The target is PriX, the noncatalytic subunit of DNA primase from Thermoprotei.

Target sequence: MSEEKDVLKDLLMNCSNDYNEKCIEVIDRFLEEVKEKISVKVKVKIDVRERYKWVEKIIDKGLPDGRKRFILKVLTPYLVNVLSLSDEEAFERLKEFIDNSCKNFNNCEKIYDSWLRGDIRRVRSKGLKPSKLDNLDEDLKEIIRKIIS

Starting nanobody, numbered sequentially along the chain: QVQLVESGGGSVQAGGSLRLSCAASGQTLSNFIVGWFRQAPGKEREGVAALLDLIDLTYYADSVKGRFTVSLDNAKNTVYLQMNSLKPEDTALYYCAAINVLALMGRKPPGFNYWGQGTQVTVSA

Folding the sequences together gives this model.
């Protein structure tokens, strides 16, 4: 009976140089051994994306008020600990949200880059998860519900 | 598409430790099989460790088992090879390489098609 570690060994041995008949055989065996686990993990990521669609909508639209509270409680935890983005990828998505808030709602007060990078480090080190929409302050919750409706 | 950059190589005395890094840009490495390979002068390249973080799968060659550890830091999108109890026989040029797992599920699966430039490890007696 094959073990999953044996197929990783065979991939390293046979698929590092040329794509050949032996490598194809090893890839087929690898897929037979692990395809169900991989498919489950992909499906779980789709479910997570559906659950957090409202967050993506707020990134695209921005907010007229409450940007820092949203960043601290929802957005940075989502980017870092749900999407598992690198520090720079997370920083770029935070900037996108800030830019859209300015563009779409004239909410253009400066949020310093150092504050954003500090929040990324805080969230990553503590493993913080996003707050649920229903747990946010009532004024912020009402603003968000209006945008995502 | 992913770009891989190794670092952390150097010279160390036998019994010492080094940590190699394989930093990626473009895509997250959690969906990739990442392999560490080494090639000493006059020898064939050999795979020494591999990781598929998506399903918590690892492999180590017998020659390094118990001494080397592969891990992924998702935050930094970086795979590490921690090398302890180094021996002169570990002297080699070390490469990281990757295969996108979802590409393996496609009609024309690749082999290891993303490679770093390599980082030299030298272990003196």
């Amino acid at each position: 009976m094959s073990e999953e570690k044996d197929v990783l060994k065979d991939l390293l041995m046979n698929c590092s140089n040329d794509y050949n008949e032996k490598c194809i055989e090893v890839i087929d065996r690898f897929l037979e051994e692990v395809k169900e686990k991989i498919s489950v993990k992909v499906k779980v990521k789709i479910d997570v994306r559906e659950r957090y669609k409202w967050v993506e909508k707020i990134i695209d639209k921005g907010l007229p008020d409450g940007r820092k509270r949203f960043i601290l409680k929802v957005l940075t935890p989502y980017l870092v600990n749900v999407l598992s983005l690198s520090d720079e990828e997370a920083f770029e998505r935070l900037k996108e949200f800030i830019d859209n808030s300015c563009k779409n709602f004239n909410n253009c007060e400066k949020i310093y880059d150092s504050w954003l990078r500090g929040d990324i480090r805080r969230v990553r080190s503590k493993g913080l998860k996003p707050s649920k929409l229903d747990n946010l302050d009532e004024d912020l919750k009402e603003i968000i519900r209006k945008i995502i409706s | 598409q992913v770009q891989l950059v190794e670092s952390g190589g150097g010279s160390v005395q036998a019994g010492g430790s080094l940590r190699l890094s394989c930093a990626a840009s473009g895509q997250t490495l959690s969906n990739f099989i990442v392999g560490w390979f080494r090639q000493a002068p006059g020898k064939e390249r050999e795979g020494v460790a591999a990781l598929l973080d998506l399903i918590d799968l690892t492999y180590y060659a017998d020659s390094v088992k118990g001494r080397f550890t592969v891990s992924l830091d998702n935050a930094k999108n970086t795979v590490y090879l921690q090398m302890n109890s180094l021996k002169p026989e570990d002297t080699a040029l070390y490469y990281c390489a990757a295969i996108n797992v979802l590409a393996l599920m496609g009609r024309k699966p690749p082999g290891f098609n993303y490679w770093g430039q390599g980082t030299q490890v030298t272990v003196s007696a």

All structures and binding outcomes here are predictions from modelled interfaces, and none has been measured.

The first candidate is p.Ile33Met/p.Ala50Ser/p.Leu57Arg. In the starting binder, Ile33 of CDR1 rests on target Leu8 and Phe30, while in CDR2 Ala50 meets target Leu8 and Leu12, and Leu57 meets target Glu4 and Leu8. With these mutations, the target is predicted to find the binder a far looser partner. No reliable pose emerges. Adding a hydroxyl and a charge around target Leu8 may spoil a hydrophobic patch, though no single mutation can be blamed.

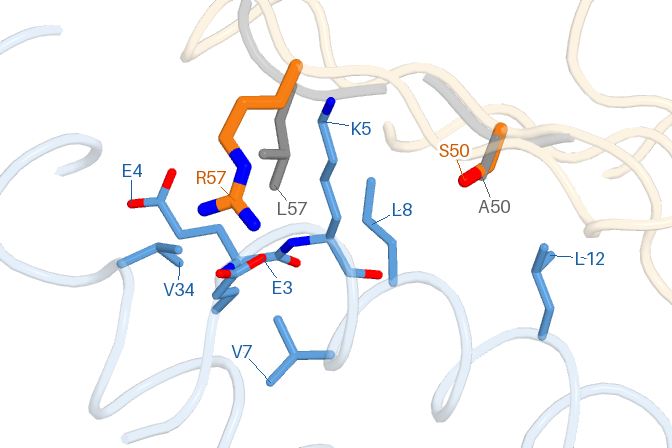
Mutations p.Leu57Arg/p.Ala50Ser are laid onto the earlier pose near target Glu4, Leu8 and Leu12, with old side chains gray, new ones orange and target residues blue. In every panel, a dashed line is a polar contact in that particular model; the description keeps to bonds found in a majority of the models.

Candidate p.Gly35Arg/p.Leu104Ile alters a CDR1 glycine that grazes target Leu12 and a CDR3 leucine lying against target Ile27 and Phe30. Predicted affinity goes down from that of the starting design. The binding mode is uncertain, but arginine may lack room at the glycine site, and isoleucine's branch near the backbone may fit the target helix less well.

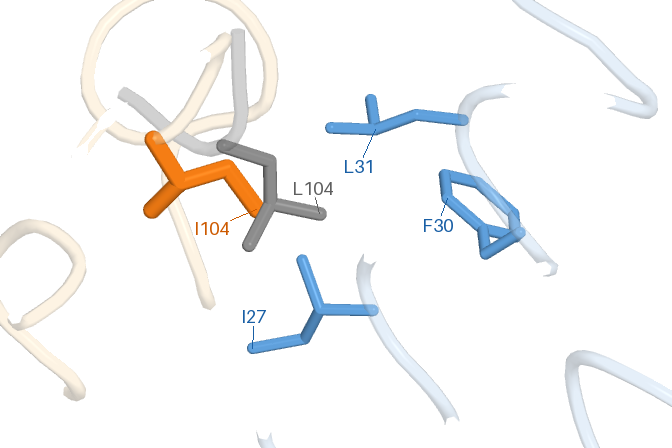
Mutation p.Leu104Ile is laid onto the earlier pose beside target Ile27, Phe30 and Leu31.

In p.Leu52Ile/p.Ile55Phe/p.Gly111Gln, the most engaged of the old residues is CDR2 Ile55, against target Val34, Lys37 and Ile38. Binder Leu52 only brushes target Phe30, and Gly111 in CDR3 skims target Cys15, Tyr19 and Cys23. This binder is predicted to underperform the starting design by a wide margin. It cannot be placed with confidence; extra bulk at positions 55 and 111 is one possible cause.

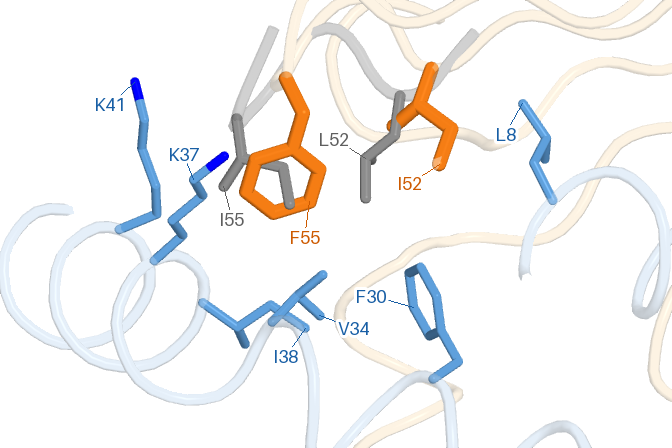
Mutations p.Ile55Phe/p.Leu52Ile appear with target Phe30, Val34, Lys37 and Ile38.

Candidate p.Leu54Gly/p.Pro109Gln replaces a CDR2 leucine touching target Ile38, Lys41 and Lys45, and a CDR3 proline that sits on target Ile27 and hydrogen-bonds through its backbone to target Tyr19. Computed affinity after these mutations is reduced. Gly54 has no lasting contact, and Gln109 hardly reaches Tyr19. The binder shifts, bringing its Leu102 and Met105 onto target Lys45 while its Phe112 leaves target Leu11 and Cys15, probably a poor exchange of hydrophobic packing.

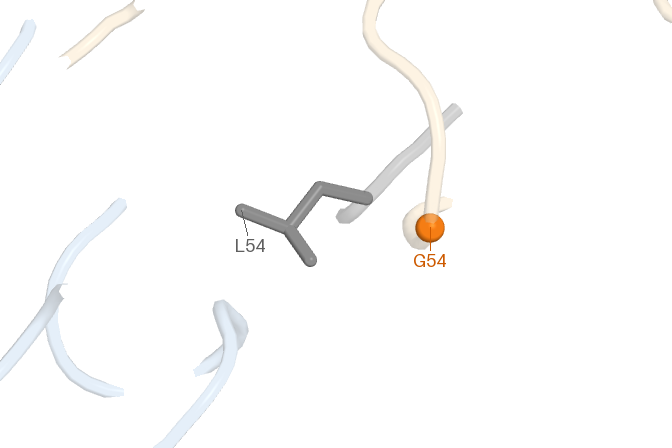
Mutation p.Leu54Gly is shown with the old binder laid onto the new pose and no target residue near enough to draw.

Candidate p.Leu52Lys/p.Tyr59Thr/p.Gly111Ala changes the lightly engaged binder Leu52 and Gly111 along with CDR2 Tyr59, which lies across target Leu8, Lys9 and Leu12. The target is expected to find this a much looser partner. No dependable pose is found. Threonine probably cannot cover the helix as the ring does, and lysine may put a charge beside target Phe30.

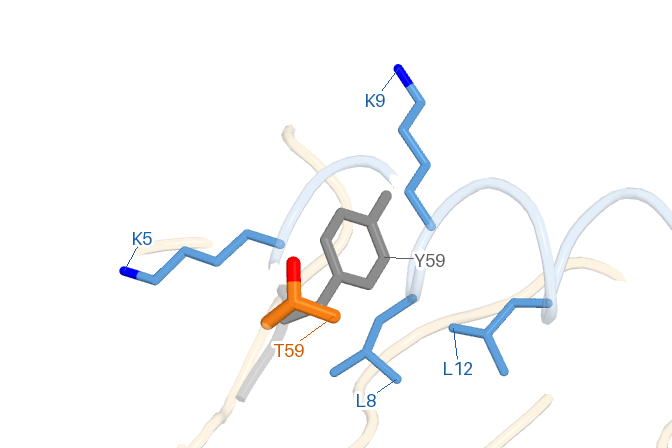
Mutation p.Tyr59Thr is laid onto the earlier pose by target Leu8, Lys9 and Leu12.

In p.Tyr59Lys/p.Leu102Phe, the same tyrosine changes together with a CDR3 leucine that contacts target Val42. Predicted affinity goes down sharply. The complex is too uncertain to assign contacts, but lysine lacks a flat aromatic face and could be repelled by target Lys9.

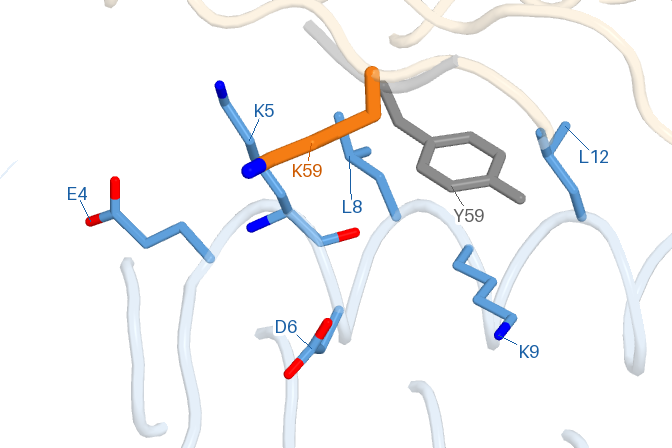
Mutation p.Tyr59Lys is overlaid on the earlier pose near target Leu8, Lys9 and Leu12.

Candidate p.Leu54Tyr/p.Tyr59Glu/p.Leu104Ile alters binder residues that rest, respectively, on the target patches around Ile38, Leu8 and Phe30. It is predicted to fall far short of the starting design. With no trustworthy pose, the cause is open, although placing a carboxylate against the target's leucines is likely to be costly.

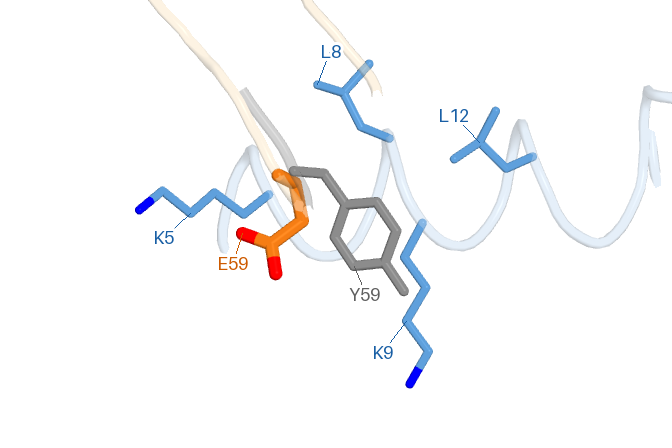
Mutation p.Tyr59Glu is set onto the earlier pose beside target Lys5, Leu8, Lys9 and Leu12.

Both mutations in p.Ser30Lys/p.Gly35Val fall in CDR1, where Ser30 just reaches target Lys45 and Gly35 just reaches target Leu12. Modelled affinity is greatly reduced, and no convincing pose results. Taken with the earlier arginine, this suggests little room at binder position 35, though lysine near target Lys45 could also contribute.

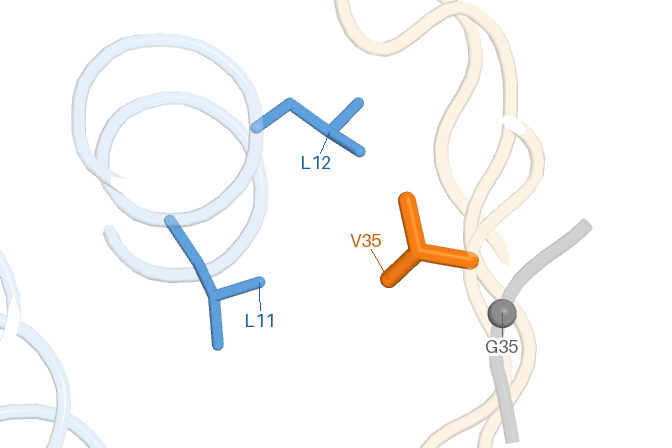
Mutation p.Gly35Val appears with target Leu11 and Leu12.

Candidate p.Ile33Val/p.Thr58Val trims the CDR1 isoleucine on target Leu8 and Phe30 and replaces a CDR2 threonine that grazes target Lys5 and Leu8. The target is predicted to find this a tighter partner, and it replaces the starting sequence as the best design so far. In a shifted pose, Val33 meets target Leu8 and Leu11, while Val58 only brushes Leu8. A smaller hydrophobe at 33 may seat the helix better, or valine may favor an extended backbone at 58; their effects are not separated.

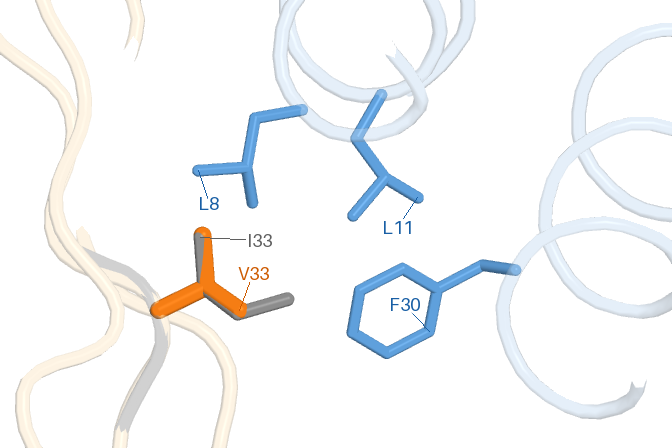
Mutation p.Ile33Val is shown by target Leu8, Leu11 and Phe30, with the old binder laid onto the new pose.

On that background, p.Asp56Ser/p.Leu57Trp changes neighbors in CDR2: Asp56 has no persistent contact, and Leu57 touches target Leu8. Predicted affinity goes up, and both mutations are carried forward. Trp57 spreads over target Lys5, Val7, Phe30, Glu33 and Val34, and Ser56 forms a backbone-to-backbone hydrogen bond with target Glu3. The backbone of binder Tyr60 also bonds to target Glu4, although binder Leu54 and Ile55 lose some packing. The broad indole plausibly bridges the target's helices, while removing aspartate may ease the approach of its acidic N-terminal segment.

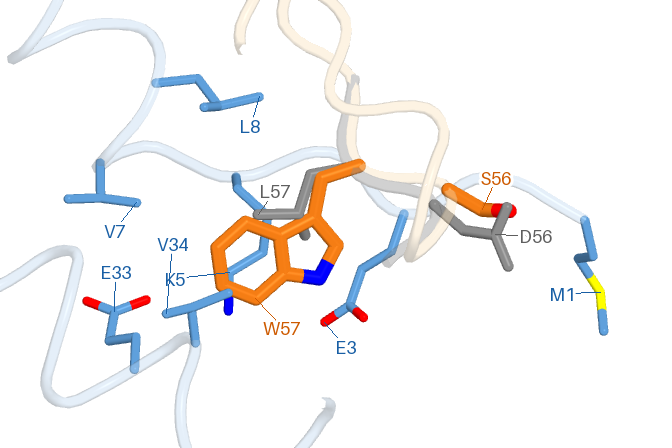
Mutations p.Leu57Trp/p.Asp56Ser are shown near target Glu3, Lys5, Val7, Glu33 and Val34, with the old binder laid onto the new pose.

Candidate p.Trp57Lys/p.Val101Ile/p.Gly106Val replaces that tryptophan and two CDR3 residues, Val101 on target Phe30 and Gly106 at the edge of target Arg49. The binder is predicted to underperform the best design so far. Lys57 packs only against target Leu8, Ile101 makes no stable contact, and the backbone bonds to target Glu3 disappear. Val106 gains target Arg49 and Leu83, which apparently does not make up for those losses.

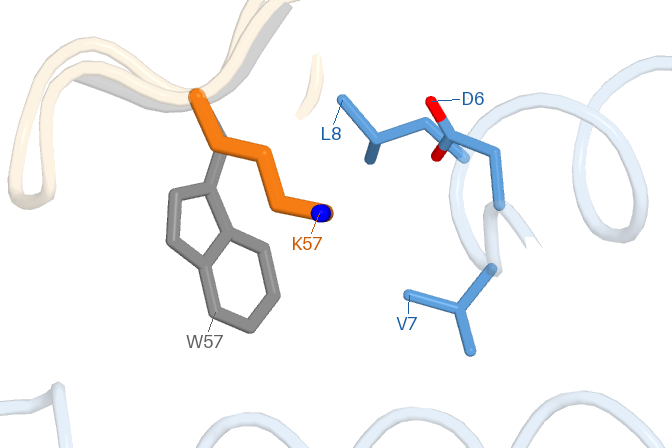
Mutation p.Trp57Lys is shown by target Asp6, Val7 and Leu8, with the old binder overlaid on the new pose.

In p.Trp57Ile/p.Phe112Thr, the tryptophan changes alongside CDR3 Phe112, which nestles among target Leu11, Leu12, Cys15 and Ser16 and shares a backbone hydrogen bond with Cys15. Computed affinity is reduced. Ile57 contacts target Glu3, Lys5 and Leu8, while Thr112 scarcely meets Ser16. The pose moves, and binder framework residues Phe37 and Arg45 lose contacts with target Ser16. Both smaller side chains probably leave hydrophobic surface uncovered.

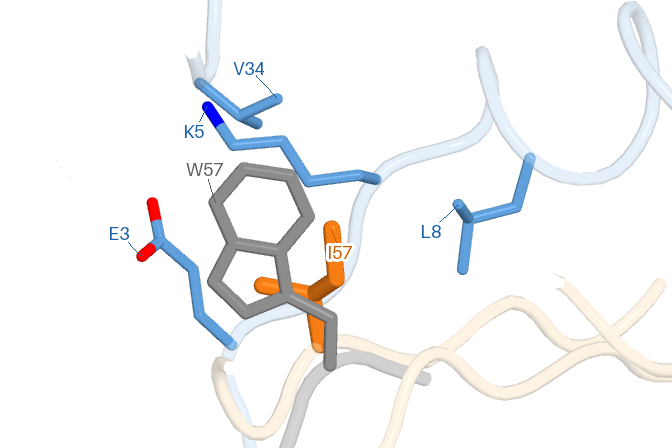
Mutation p.Trp57Ile is shown by target Glu3, Lys5, Leu8 and Val34, with the old binder set onto the new pose.

Candidate p.Tyr59Asp/p.Leu104Arg puts charges where binder Tyr59 covers target Leu8, Lys9 and Leu12 and binder Leu104 covers target Ile27 and Phe30. The target is expected to find it a far looser partner. No pose is credible enough to inspect, but these largely nonpolar patches probably offer little compensation for stripping water from charged groups.

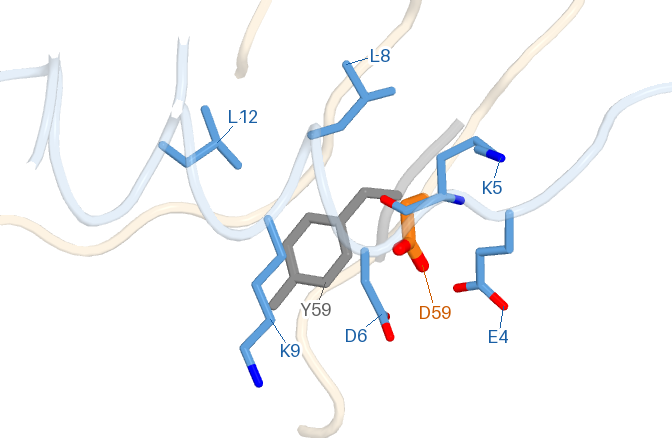
Mutation p.Tyr59Asp is laid onto the earlier pose near target Asp6, Leu8, Lys9 and Leu12.

Candidate p.Tyr59Arg/p.Gly106Ala changes the same helix-covering tyrosine and the CDR3 glycine that skims target Arg49. Predicted affinity drops steeply, and the binder's placement is unresolved. Arginine, despite its length and planar tip, seems no substitute for the ring, although an effect of the alanine cannot be excluded.

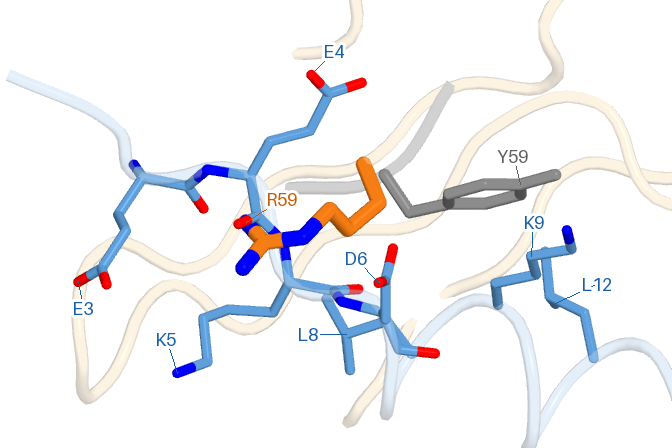
Mutation p.Tyr59Arg is overlaid on the earlier pose beside target Lys5, Leu8, Lys9 and Leu12.

In p.Ile55Val/p.Arg107Gly/p.Pro110Asn, the old Ile55 touches target Val34 and Lys37, and CDR3 Pro110 grazes target Ile27. Arg107, also in CDR3, forms salt bridges with target Asp60 and Glu96 but lies against the like-charged target Arg93. This binder is predicted to outperform the best design so far, and takes its place. Val55 keeps Lys37, Gly107 has no regular contact, and Asn110 lightly meets target Tyr19 and Ile27. Binder Trp57, Ile99 and Leu104 gain target Glu3, Leu11 and Leu31, respectively, while binder Met105 and Pro109 lose some packing. The mutated residues' contacts do not readily explain the result; relief of repulsion or a more adaptable CDR3 may outweigh the lost salt bridges.

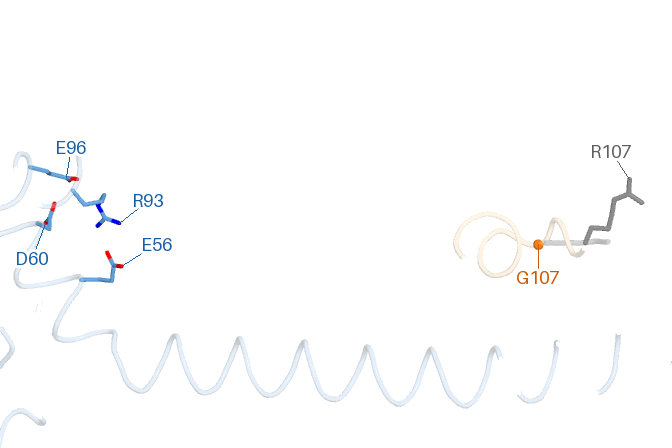
Mutation p.Arg107Gly appears with target Glu56, Asp60, Arg93 and Glu96.

Candidate p.Pro109Lys/p.Gly111Pro/p.Phe112Arg rewrites the CDR3 stretch where Pro109 rests on target Tyr19, Gly111 lightly touches that region, and Phe112 engages target Leu11, Leu12, Cys15 and Ser16. Modelled affinity is greatly reduced. In a shifted pose, Lys109 forms salt bridges with target Asp60 and Glu96 and Pro111 meets Tyr19, but Arg112 finds no steady partner and framework contacts with target Ser16 are lost. Peripheral charge pairs seem unable to replace the phenylalanine's packing.

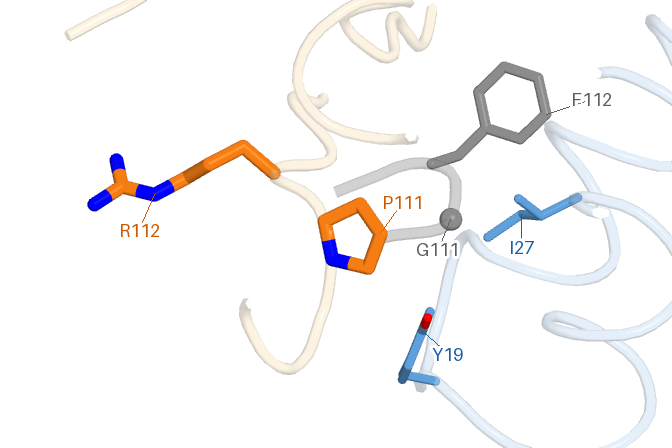
Mutations p.Phe112Arg/p.Gly111Pro are shown by target Tyr19 and Ile27, with the old binder laid onto the new pose.

Candidate p.Tyr59Asp/p.Asn110Pro replaces the tyrosine on target Leu8, Lys9 and Leu12 and restores proline where Asn110 brushes target Tyr19 and Ile27. The target is predicted to find this a much looser partner. Pro110 packs against Ile27, while Asp59 touches target Lys5 and Lys9, loses both leucines and sits near target Glu4 and Asp6. Since earlier designs tolerate this proline, lost packing and charge repulsion at position 59 are the likelier cause.

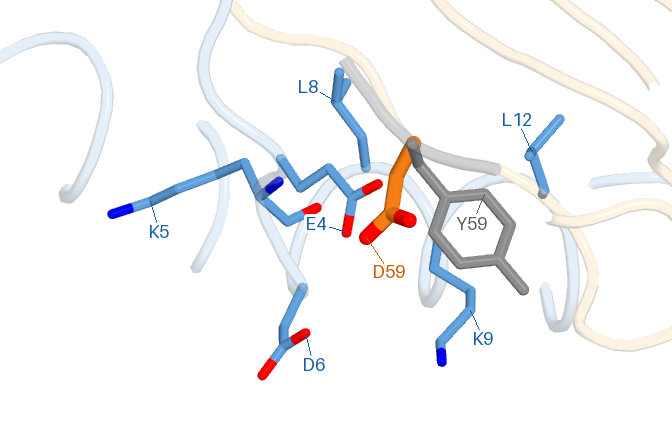
Mutation p.Tyr59Asp appears among target Glu4, Lys5, Asp6, Leu8, Lys9 and Leu12.

In p.Trp57Leu/p.Pro109Ala/p.Asn110Lys, the old Trp57 spans target Glu3, Lys5, Val7, Leu8, Phe30, Glu33, Val34 and Lys37. Binder Pro109 rests on target Tyr19, which Asn110 only grazes. Predicted affinity goes down. Leu57 retains just Leu8, Ala109 loses contact, and Lys110 takes up Tyr19. As with lysine and isoleucine at position 57, leucine seems unable to match the indole's coverage.

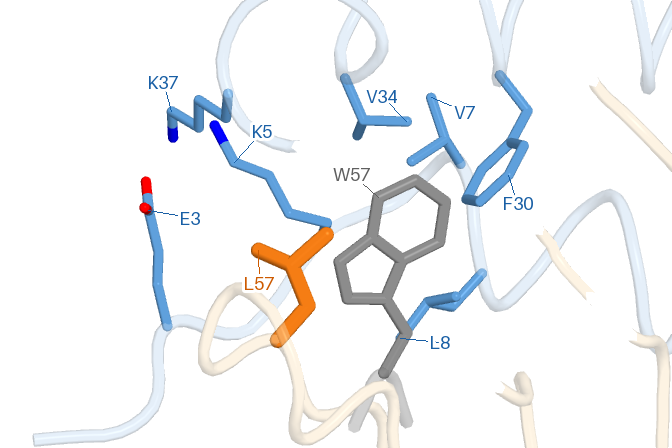
Mutation p.Trp57Leu appears with target Val7, Leu8, Phe30, Val34 and Lys37.

The best design overall carries p.Ile33Val/p.Ile55Val/p.Asp56Ser/p.Leu57Trp/p.Thr58Val/p.Arg107Gly/p.Pro110Asn. It has a confidently modelled interface and is predicted to bind far better than the starting nanobody.

Its sequence: QVQLVESGGGSVQAGGSLRLSCAASGQTLSNFVVGWFRQAPGKEREGVAALLDLVSWVYYADSVKGRFTVSLDNAKNTVYLQMNSLKPEDTALYYCAAINVLALMGGKPNGFNYWGQGTQVTVSA

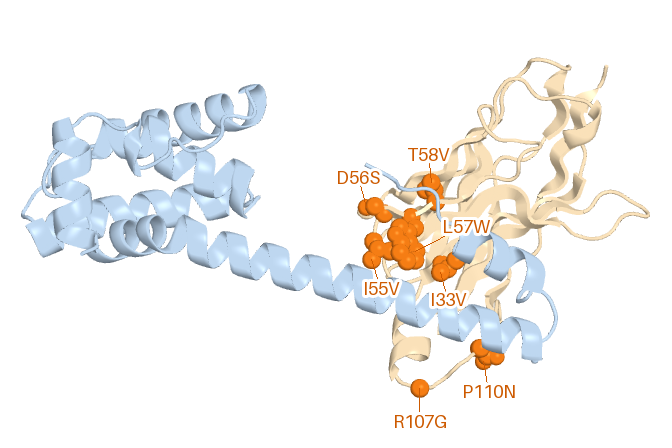
The whole final complex is shown with the target pale blue, the binder pale orange and the side chains that differ from the start as orange spheres.

The predictions favor a binder that covers the target's hydrophobic helical faces, around Leu8, Leu11 and Leu12 and around Ile27, Phe30 and Val34. Aromatic binder residues appear to carry this interface: tryptophan at 57 bridging the helices, tyrosine at 59 over target Leu8 and Leu12, and phenylalanine at 112 beside target Leu11 and Cys15. Small nonpolar side chains at binder positions 33 and 50, glycine at 35 and 111, and leucine at 104 complete the favored surface. At its edges, the backbone of binder residues 56 and 58 pairs with the target's N-terminal segment, and framework Arg45 hydrogen-bonds to target Ser16 and Asn17.

The predictions disfavor charged or smaller replacements for the aromatic residues, especially at 59, as well as charge against the hydrophobic patches and added bulk at those glycines. Salt bridges to target Asp60 and Glu96 appear dispensable. Because every candidate combines mutations, each of these preferences is an inference from groups of changes.